# Antibody variants against a DUF6894 domain-containing protein

Target, a bacterial DUF6894 domain-containing protein: MPIFFIHSRRGGEIVRDVEGQELPGLEAAQAAATATVRELLADEIKHAKGPTLEAMIIADENGKELMTVRAKDILPEPLK

Starting antibody Fv, with heavy (HC) and light (LC) chains each numbered sequentially: VH: DVQLKQSGPGLVQPSQSLSITCTVSGFSLTTYSVHWVRQSPGKGLEWLGVIRGSGRTKYNAAFISRLTISKDNSKSQVFFKMNSLQANDTGIYYCGRRDAIYPFDYWGQGTSVTVSS VL: DIQMTQTTSSLSASLGDRVTISCRASQDIDKYVNWYQQKPDGTVKLLIYYNSILLSGVPSRFSGSGSGTDYSLTISNLEQEDIATYFCQQFDSLPLTFGGGTKLEIK

The two are predicted to dock like this:
Amino acid sequence: MPIFFIHSRRGGEIVRDVEGQELPGLEAAQAAATATVRELLADEIKHAKGPTLEAMIIADENGKELMTVRAKDILPEPLK
Amino acid sequence: DVQLKQSGPGLVQPSQSLSITCTVSGFSLTTYSVHWVRQSPGKGLEWLGVIRGSGRTKYNAAFISRLTISKDNSKSQVFFKMNSLQANDTGIYYCGRRDAIYPFDYWGQGTSVTVSS
Amino acid sequence: DIQMTQTTSSLSASLGDRVTISCRASQDIDKYVNWYQQKPDGTVKLLIYYNSILLSGVPSRFSGSGSGTDYSLTISNLEQEDIATYFCQQFDSLPLTFGGGTKLEIK
């Protein structure tokens, strides 16, 4: 299975995923990142601490950026 | 809810093997990795190794000769086996889940292991 | 391997105090540090991610700071439930490594 690295962006700063995850493909990596964004955004609405999550960046093992999951694109229509 | 529940023997004789089962719920072992960490009086917290969703493992070099981590995805169980235990292997052994961002966001309750003569 | 050192293994303080727990990495880890709380019953939870990000449900009296090789966890206005052992952990490179822990007790 390919390895994907799911980095996060907060306050313009990127936090590297040093371990990576073995996932069957990019669609699975996107689903994992999307689920995590939803969970973190719900928590940040409740607690509002520190710089908010802006995006997750999915990269391959060579560091090539394959997809960006932006937090604003995950919010439900009434909250966008 | 995400839970990791640990079982296994608490008392082990020197040179024997330690076996711990980590039974997980609320997440799939095919998606998330499970890590093992121990706490000992002499060394504090030590990372021992990981089993990934694919079943691939990586071990701390200090333990690679005597540590095996395996799993059964259908039973939601991760198995930890360490051979040739000695007194300095006494400690508390934890399994923990990693999600996409937060390492060890959920921990098992710990398995207290005593290696006695 | 990156070594994480918590020089103070035990620390006593009074309720309401400000407590600072230090952690030093053997090389620059660029804020790739987490902080964990281990309660007396052995339960462990992640408090702070990436130097300064508080996890959900963590009281605002906890904060993390530092850069380069030197990092700290601060607890302002110490409360009874803060009795625990605190560990730093680097995630700049594998293998993941932890500090030796600092046990916090109330006088």
């Amino acid at each position: 299975m390919p390895i994907f690295f799911i980095h996060s962006r907060r306050g313009g700063e990127i936090v590297r995923d040093v371990e990576g995850q073995e996932l069957p493909g990019l669609e699975a990596a996107q689903a994992a990142a999307t689920a995590t964004v939803r969970e973190l955004l719900a928590d940040e609405i409740k607690h509002a601490k520190g710089p908010t999550l802006e995006a997750m960046i999915i990269a391959d093992e060579n560091g090539k950026e394959l997809m960006t999951v932006r937090a604003k694109d995950i919010l439900p229509e009434p909250l966008k | 809810d995400v839970q990791l529940k640990q079982s296994g023997p608490g008392l082990v004789q020197p040179s024997q093997s330690l076996s711990i089962t980590c039974t997980v719920s609320g997440f799939s072992l095919t998606t998330y990795s499970v890590h093992w960490v121990r706490q000992s009086p002499g060394k504090g917290l030590e990372w021992l190794g990981v089993i990934r969703g694919s079943g691939r493992t990586k071990y701390n070099a200090a333990f690679i000769s005597r540590l095996t981590i395996s799993k059964d995805n259908s039973k939601s169980q991760v198995f930890f086996k360490m051979n040739s235990l000695q007194a300095n292997d006494t400690g508390i052994y934890y399994c923990g889940r990693r999600d996409a961002i937060y390492p060890f966001d959920y921990w098992g309750q710990g398995t207290s292991v005593t290696v006695s003569s | 391997d990156i070594q994480m050192t918590q020089t103070t293994s035990s620390l006593s303080a009074s309720l309401g105090d400000r407590v600072t727990i230090s952690c030093r990495a053997s090389q620059d880890i660029d804020k790739y540090v987490n902080w964990y709380q281990q309660k007396p019953d052995g339960t462990v939870k992640l408090l702070i991610y990436y130097n300064s990000i508080l996890l959900s449900g963590v009281p605002s009296r906890f904060s993390g700071s530092g850069s380069g090789t030197d990092y700290s966890l601060t607890i302002s206005n110490l409360e009874q439930e803060d009795i625990a052992t605190y560990f730093c952990q680097q995630f700049d490179s594998l293998p993941l490594t932890f500090g030796g822990g600092t046990k916090l007790e109330i006088k």

All structures and binding outcomes below were computed, and none was measured.

## HC S33N

The predicted binding verdict on HC S33N: improved. HC Ser33, in CDR-H1, had no consistent partner, whereas asparagine hydrogen-bonded to target Glu19. The longer side chain probably helped by reaching that carboxylate. This variant became the current lead.

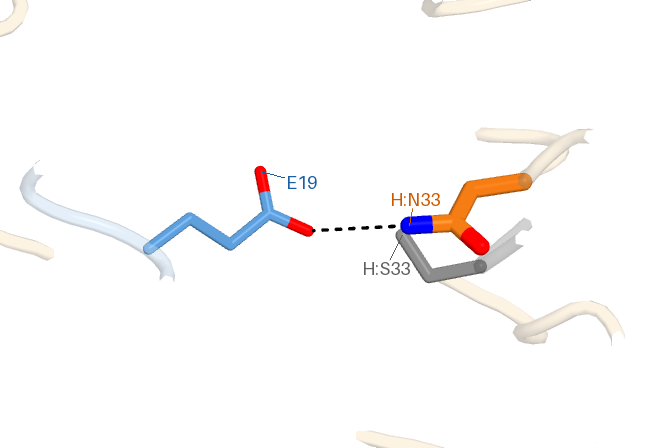
HC S33N beside target Glu19, with the old side chain gray, the new one orange and target residues blue. Throughout, dashed lines are the polar contacts of just the one model drawn; some don't hold up in repeat predictions, and the text doesn't count them.

## HC N33G with LC Y49R/D92K

Here is what HC N33G with LC Y49R/D92K did: it sharply lowered predicted affinity. No reliable complex emerged, and the variant was dropped. Glycine could not supply HC Asn33's bond to target Glu19, and lysine replaced the acidic LC Asp92 that had paired with target Arg16. Framework LC Tyr49 had only grazed target Ser8 and Val15. No replacement could be blamed individually.

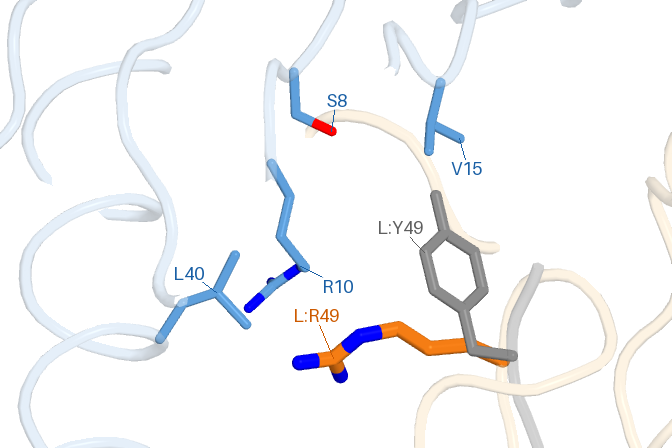
LC Y49R with target Ser8, Arg10, Val15 and Leu40.

## LC Y50R/I53V/L94N

With LC Y50R/I53V/L94N, the complex was expected to be less stable, so the lead stayed. LC Tyr50 had engaged target Glu13 and Val15, LC Ile53 had rested against target Arg10, and LC Leu94 had brushed target Val18 and Glu19. Lost nonpolar surface may have mattered, but the variant's placement was too uncertain to tell.

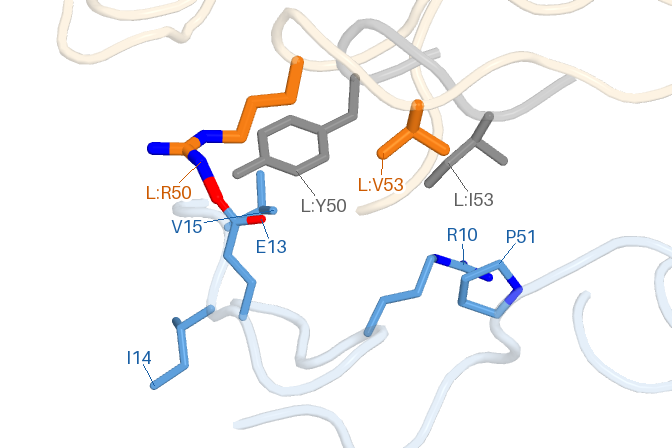
LC Y50R/I53V with target Arg10, Glu13, Ile14, Val15 and Pro51.

## HC R98E with LC Y49V/I53Q

Set against the current lead, HC R98E with LC Y49V/I53Q showed far inferior predicted binding and was discarded. HC Arg98, in CDR-H3, had formed salt bridges with target Asp17 and Glu19, so glutamate there would plausibly be repelled. With both LC side chains also changed and no dependable structure, this remained an inference.

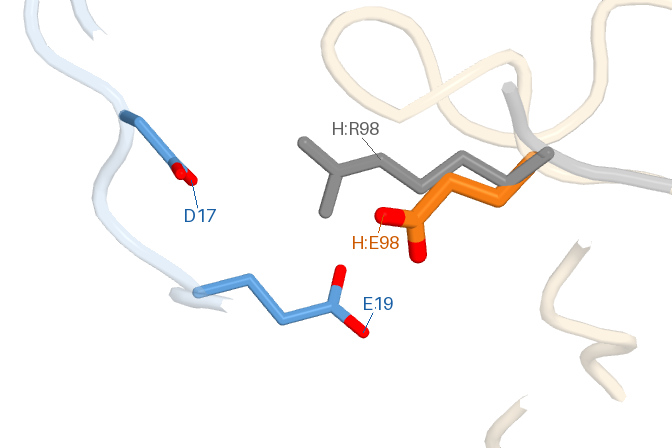
HC R98E, overlaid on the earlier design's pose, with target Asp17 and Glu19.

## HC G53S/D99H

Modelled engagement of the target by HC G53S/D99H intensified. HC Asp99 had sat near the similarly charged target Glu39. Histidine instead hydrogen-bonded to it and leaned against target Thr36 and Leu40. HC Ser53 added a bond to the target Glu22 backbone, where glycine had no regular contact. Either change could have helped, and both were carried forward.

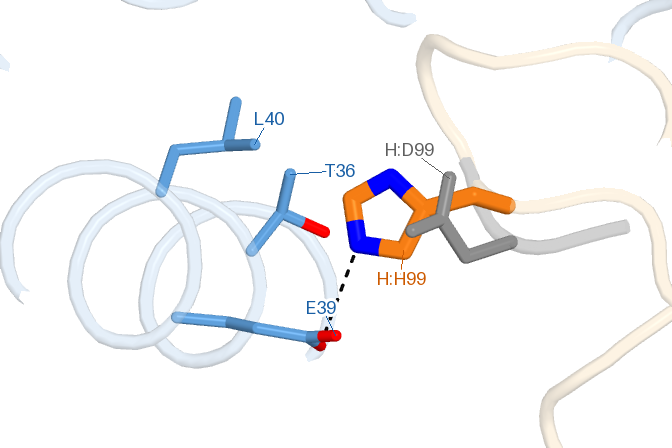
HC D99H with target Thr36, Glu39 and Leu40.

## LC F91W

For LC F91W, the computed verdict was weaker binding. Tryptophan in CDR-L3 kept phenylalanine's contact with target Val15 and added target Val18. However, LC Tyr32 lost target Val15, and HC Ala100 and Ile101 lost target Thr36, suggesting that the larger ring unsettled its neighbours. The lead was retained.

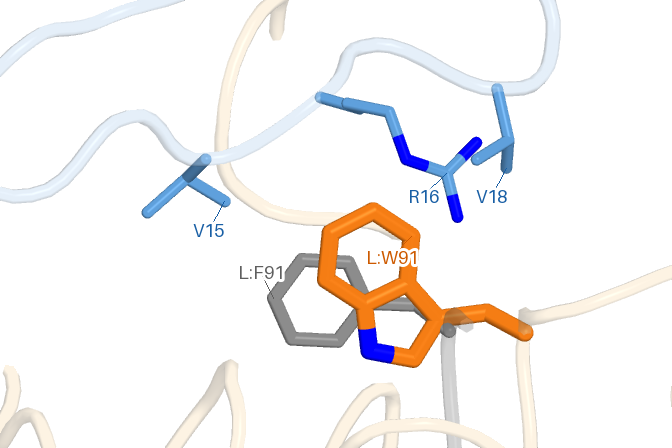
LC F91W with target Val15, Arg16 and Val18.

## LC F91W/L94R

LC F91W/L94R lowered predicted affinity and was not adopted. Tryptophan again reached target Val15 and Val18, while LC Tyr32 again lost target Val15. LC Arg94 gave up leucine's contact with target Val18 and found no lasting partner, despite the acidic residues in that loop.

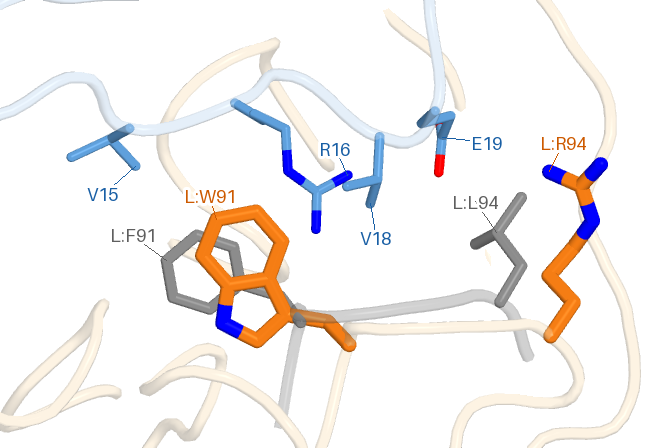
LC F91W/L94R with target Val15, Arg16, Val18 and Glu19.

## HC Y102R/P103S

Once the binder acquired HC Y102R/P103S, the modelled complex became much more stable. HC Tyr102 had lain against target Leu40. Arginine formed a salt bridge with target Asp43 and a hydrogen bond to the target Glu39 backbone, suiting this acidic helix. HC residue 103 had no persistent contact in either form, though removing proline may have reshaped CDR-H3. The pair entered the lead together.

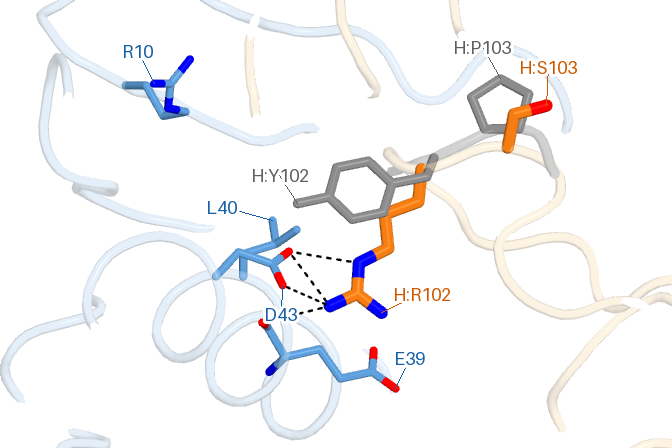
HC Y102R/P103S with target Arg10, Glu39, Leu40 and Asp43.

## LC D92E

Compared with the current lead, LC D92E was essentially indistinguishable in predicted binding. Glutamate lost aspartate's salt bridge to target Arg16 and merely skimmed target Val18, suggesting that the bridge contributed little. Aspartate was kept.

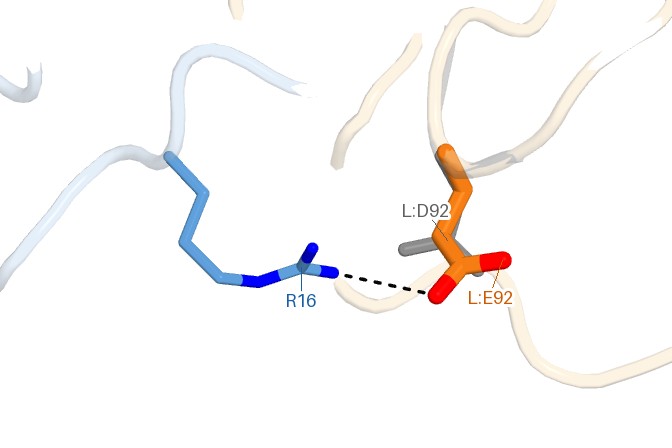
LC D92E beside target Arg16.

## LC D92Y

Predicted engagement by LC D92Y persisted about unchanged. Tyrosine also gave up the bridge to target Arg16 for a glancing contact with target Val18. The position apparently tolerated losing its charge, but the lead stayed.

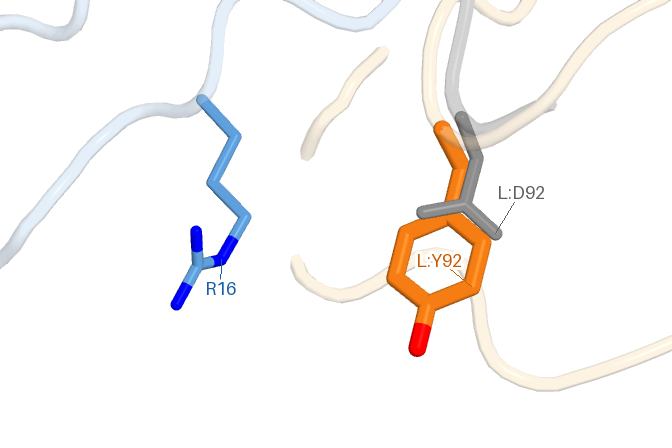
LC D92Y beside target Arg16.

## HC I101V with LC S56G

The modelled binding verdict on HC I101V with LC S56G: steady. HC Ile101 had touched target His7, Ser8, Val15, Leu40 and Met56, while valine retained only Leu40. LC Gly56 kept the backbone bond to target Asp43 but lost target Lys46. The contacts did not explain why these losses cost so little. Neither replacement was kept.

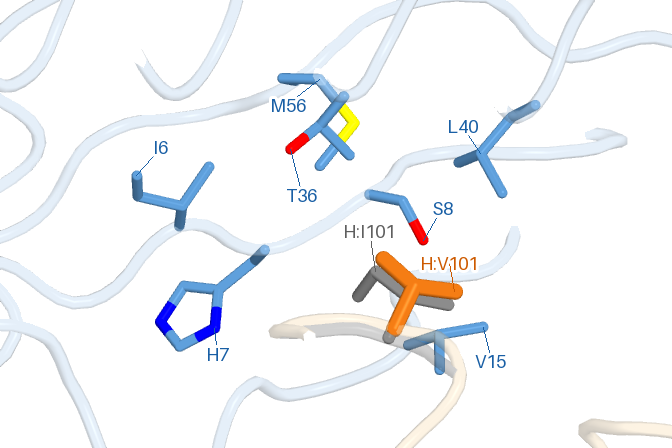
HC I101V with target Ile6, His7, Ser8, Val15, Thr36, Leu40 and Met56.

## HC H35T with LC S56E

HC H35T with LC S56E greatly reduced predicted affinity and was rejected. HC His35 had hydrogen-bonded to target Glu19, a contact the shorter threonine lacked. LC Glu56 retained serine's contacts but brought negative charge close to target Asp43. Both effects were plausible penalties.

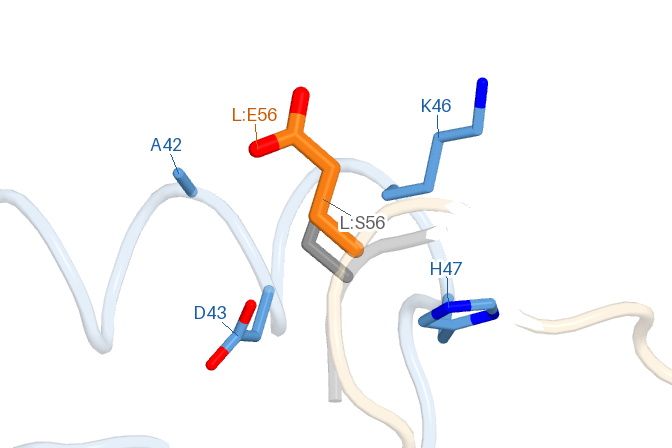
LC S56E with target Ala42, Asp43, Lys46 and His47.

## HC S54G

With HC S54G, the complex was computed to be less stable. HC Ser54, in CDR-H2, had nestled against target Glu22 and hydrogen-bonded to it, whereas glycine offered only a backbone bond. HC Ile101 also lost target His7 and Met56. The hydroxyl probably helped seat the antibody, and serine stayed.

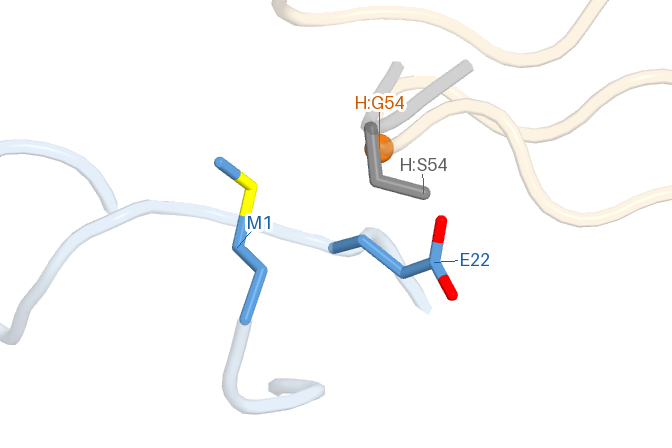
HC S54G with target Met1 and Glu22.

## HC R102Q with LC I53M

Against the current lead, HC R102Q with LC I53M had inferior predicted binding. Neutral HC Gln102 lost target Glu39 and Asp43 and lay against target Asp17 instead. LC Met53 exchanged isoleucine's partner, target Arg10, for target Glu44 and Gly50 through Thr52. These moves suggested a shifted interface, and the variant was set aside.

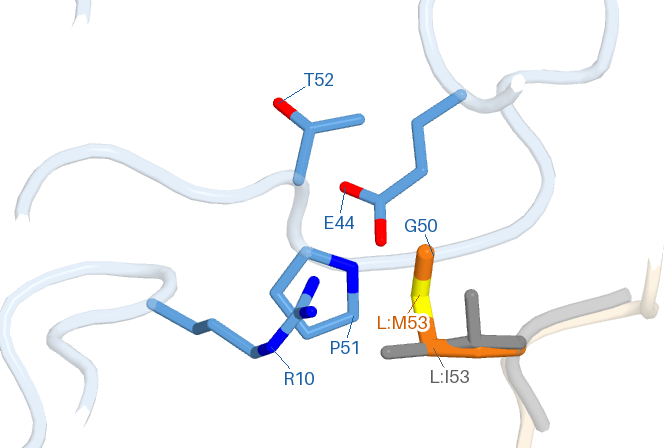
LC I53M with target Arg10, Glu44, Gly50, Pro51 and Thr52.

## HC S53L with LC L55F

Computed engagement by HC S53L with LC L55F waned markedly. HC Leu53 lost serine's bond to the target Glu22 backbone, and neighbouring CDR-H1 lost contacts with target Glu19 through Gln21. LC residue 55 kept its backbone bond to target His47. Bulk at HC 53 seemed the likelier cause, though it was not tested alone. The lead stood.

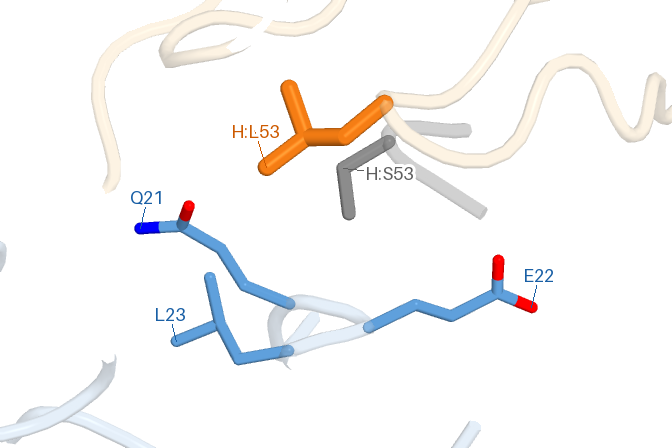
HC S53L with target Gln21, Glu22 and Leu23.

## HC R102K with LC Y32P

Predicted binding worsened for HC R102K with LC Y32P. HC Lys102 preserved the bridge to target Asp43 and touched target Leu40, but lost target Glu39. Proline in CDR-L1 removed LC Tyr32's contacts with target Val15 and Arg16. Either loss could have mattered, and neither replacement advanced.

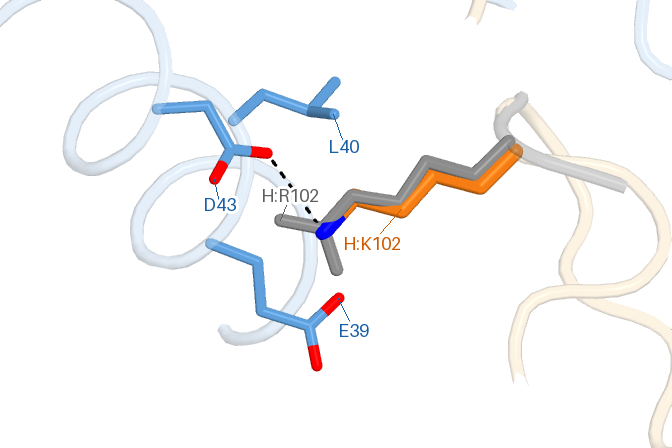
HC R102K with target Glu39, Leu40 and Asp43.

## HC A100Q with LC F91W/S93T

HC A100Q with LC F91W/S93T raised predicted affinity and became the current lead. HC Ala100 had touched target Asp17. Glutamine also reached target Ile6 and hydrogen-bonded to target Gln21 and Thr36, linking loop and helix. LC residue 91 touched the target only lightly before and after, and LC 93 had no regular partner. Since F91W alone had been unfavorable earlier, glutamine was the likeliest contributor, though it was never isolated.

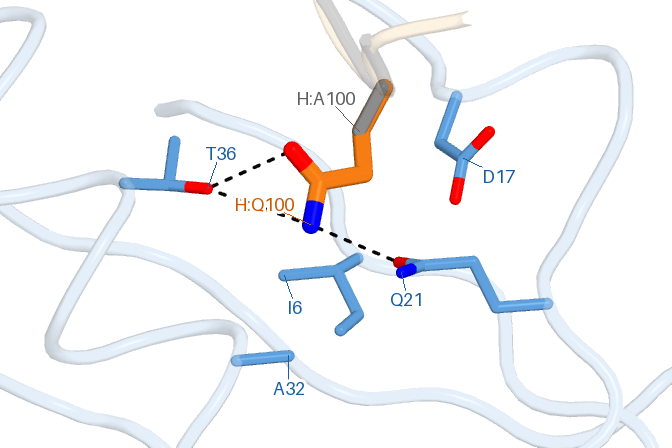
HC A100Q with target Ile6, Asp17, Gln21, Ala32 and Thr36.

## LC Y50H

With LC Y50H, the complex was expected to be about as stable as before. Histidine in CDR-L2 kept the contact with target Val15 but lost tyrosine's hydrogen bond to target Glu13, which therefore seemed dispensable. Tyrosine remained.

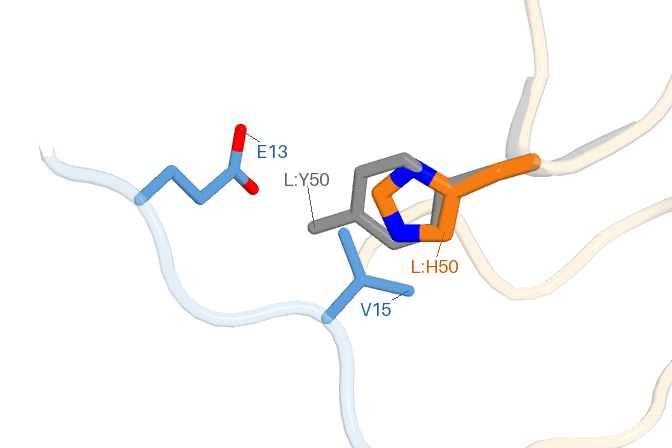
LC Y50H with target Glu13 and Val15.

## The resulting design

The best design carried HC S33N/G53S/D99H/A100Q/Y102R/P103S and LC F91W/S93T. Its interface was modelled with confidence, and its predicted binding far exceeded that of the start.

Final sequence: VH: DVQLKQSGPGLVQPSQSLSITCTVSGFSLTTYNVHWVRQSPGKGLEWLGVIRSSGRTKYNAAFISRLTISKDNSKSQVFFKMNSLQANDTGIYYCGRRHQIRSFDYWGQGTSVTVSS VL: DIQMTQTTSSLSASLGDRVTISCRASQDIDKYVNWYQQKPDGTVKLLIYYNSILLSGVPSRFSGSGSGTDYSLTISNLEQEDIATYFCQQWDTLPLTFGGGTKLEIK

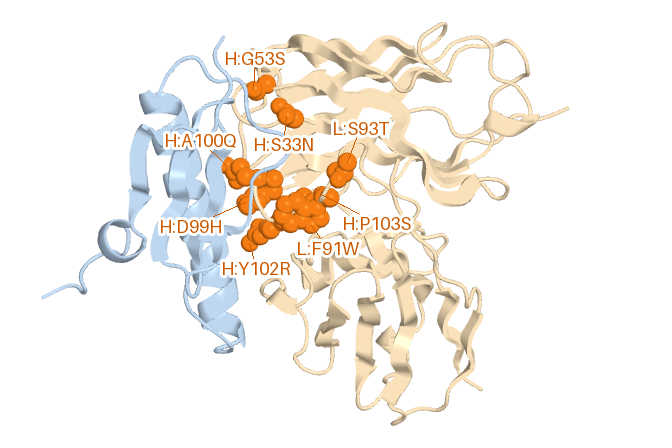
The final complex, with the target pale blue, the binder pale orange and side chains differing from the start as orange spheres.

## What the predictions favored

The predictions favored hydrogen-bond donors and positive charge facing the target's acidic patches. Target Glu19 was served by HC Asn33, His35 and Arg98, and target Glu22 by small hydroxyl side chains at HC 53 and 54, alongside HC Arg52 and Arg56. On the helix, target Glu39 and Asp43 suited HC Arg97, His99 and Arg102, while HC Gln100 spanned target Gln21 and Thr36.

Around target Val15, the favored design kept aromatic rings at LC 32 and 50 and a nonpolar side chain at HC 101. LC 92 was more permissive, accepting glutamate or tyrosine.

The single replacements to avoid were glycine at HC 54 and, without accompanying changes, tryptophan at LC 91. Combined variants also cautioned, less conclusively, against acids at HC 98 or LC 56, bulk at HC 53, proline at LC 32, and giving up HC His35 or Arg102.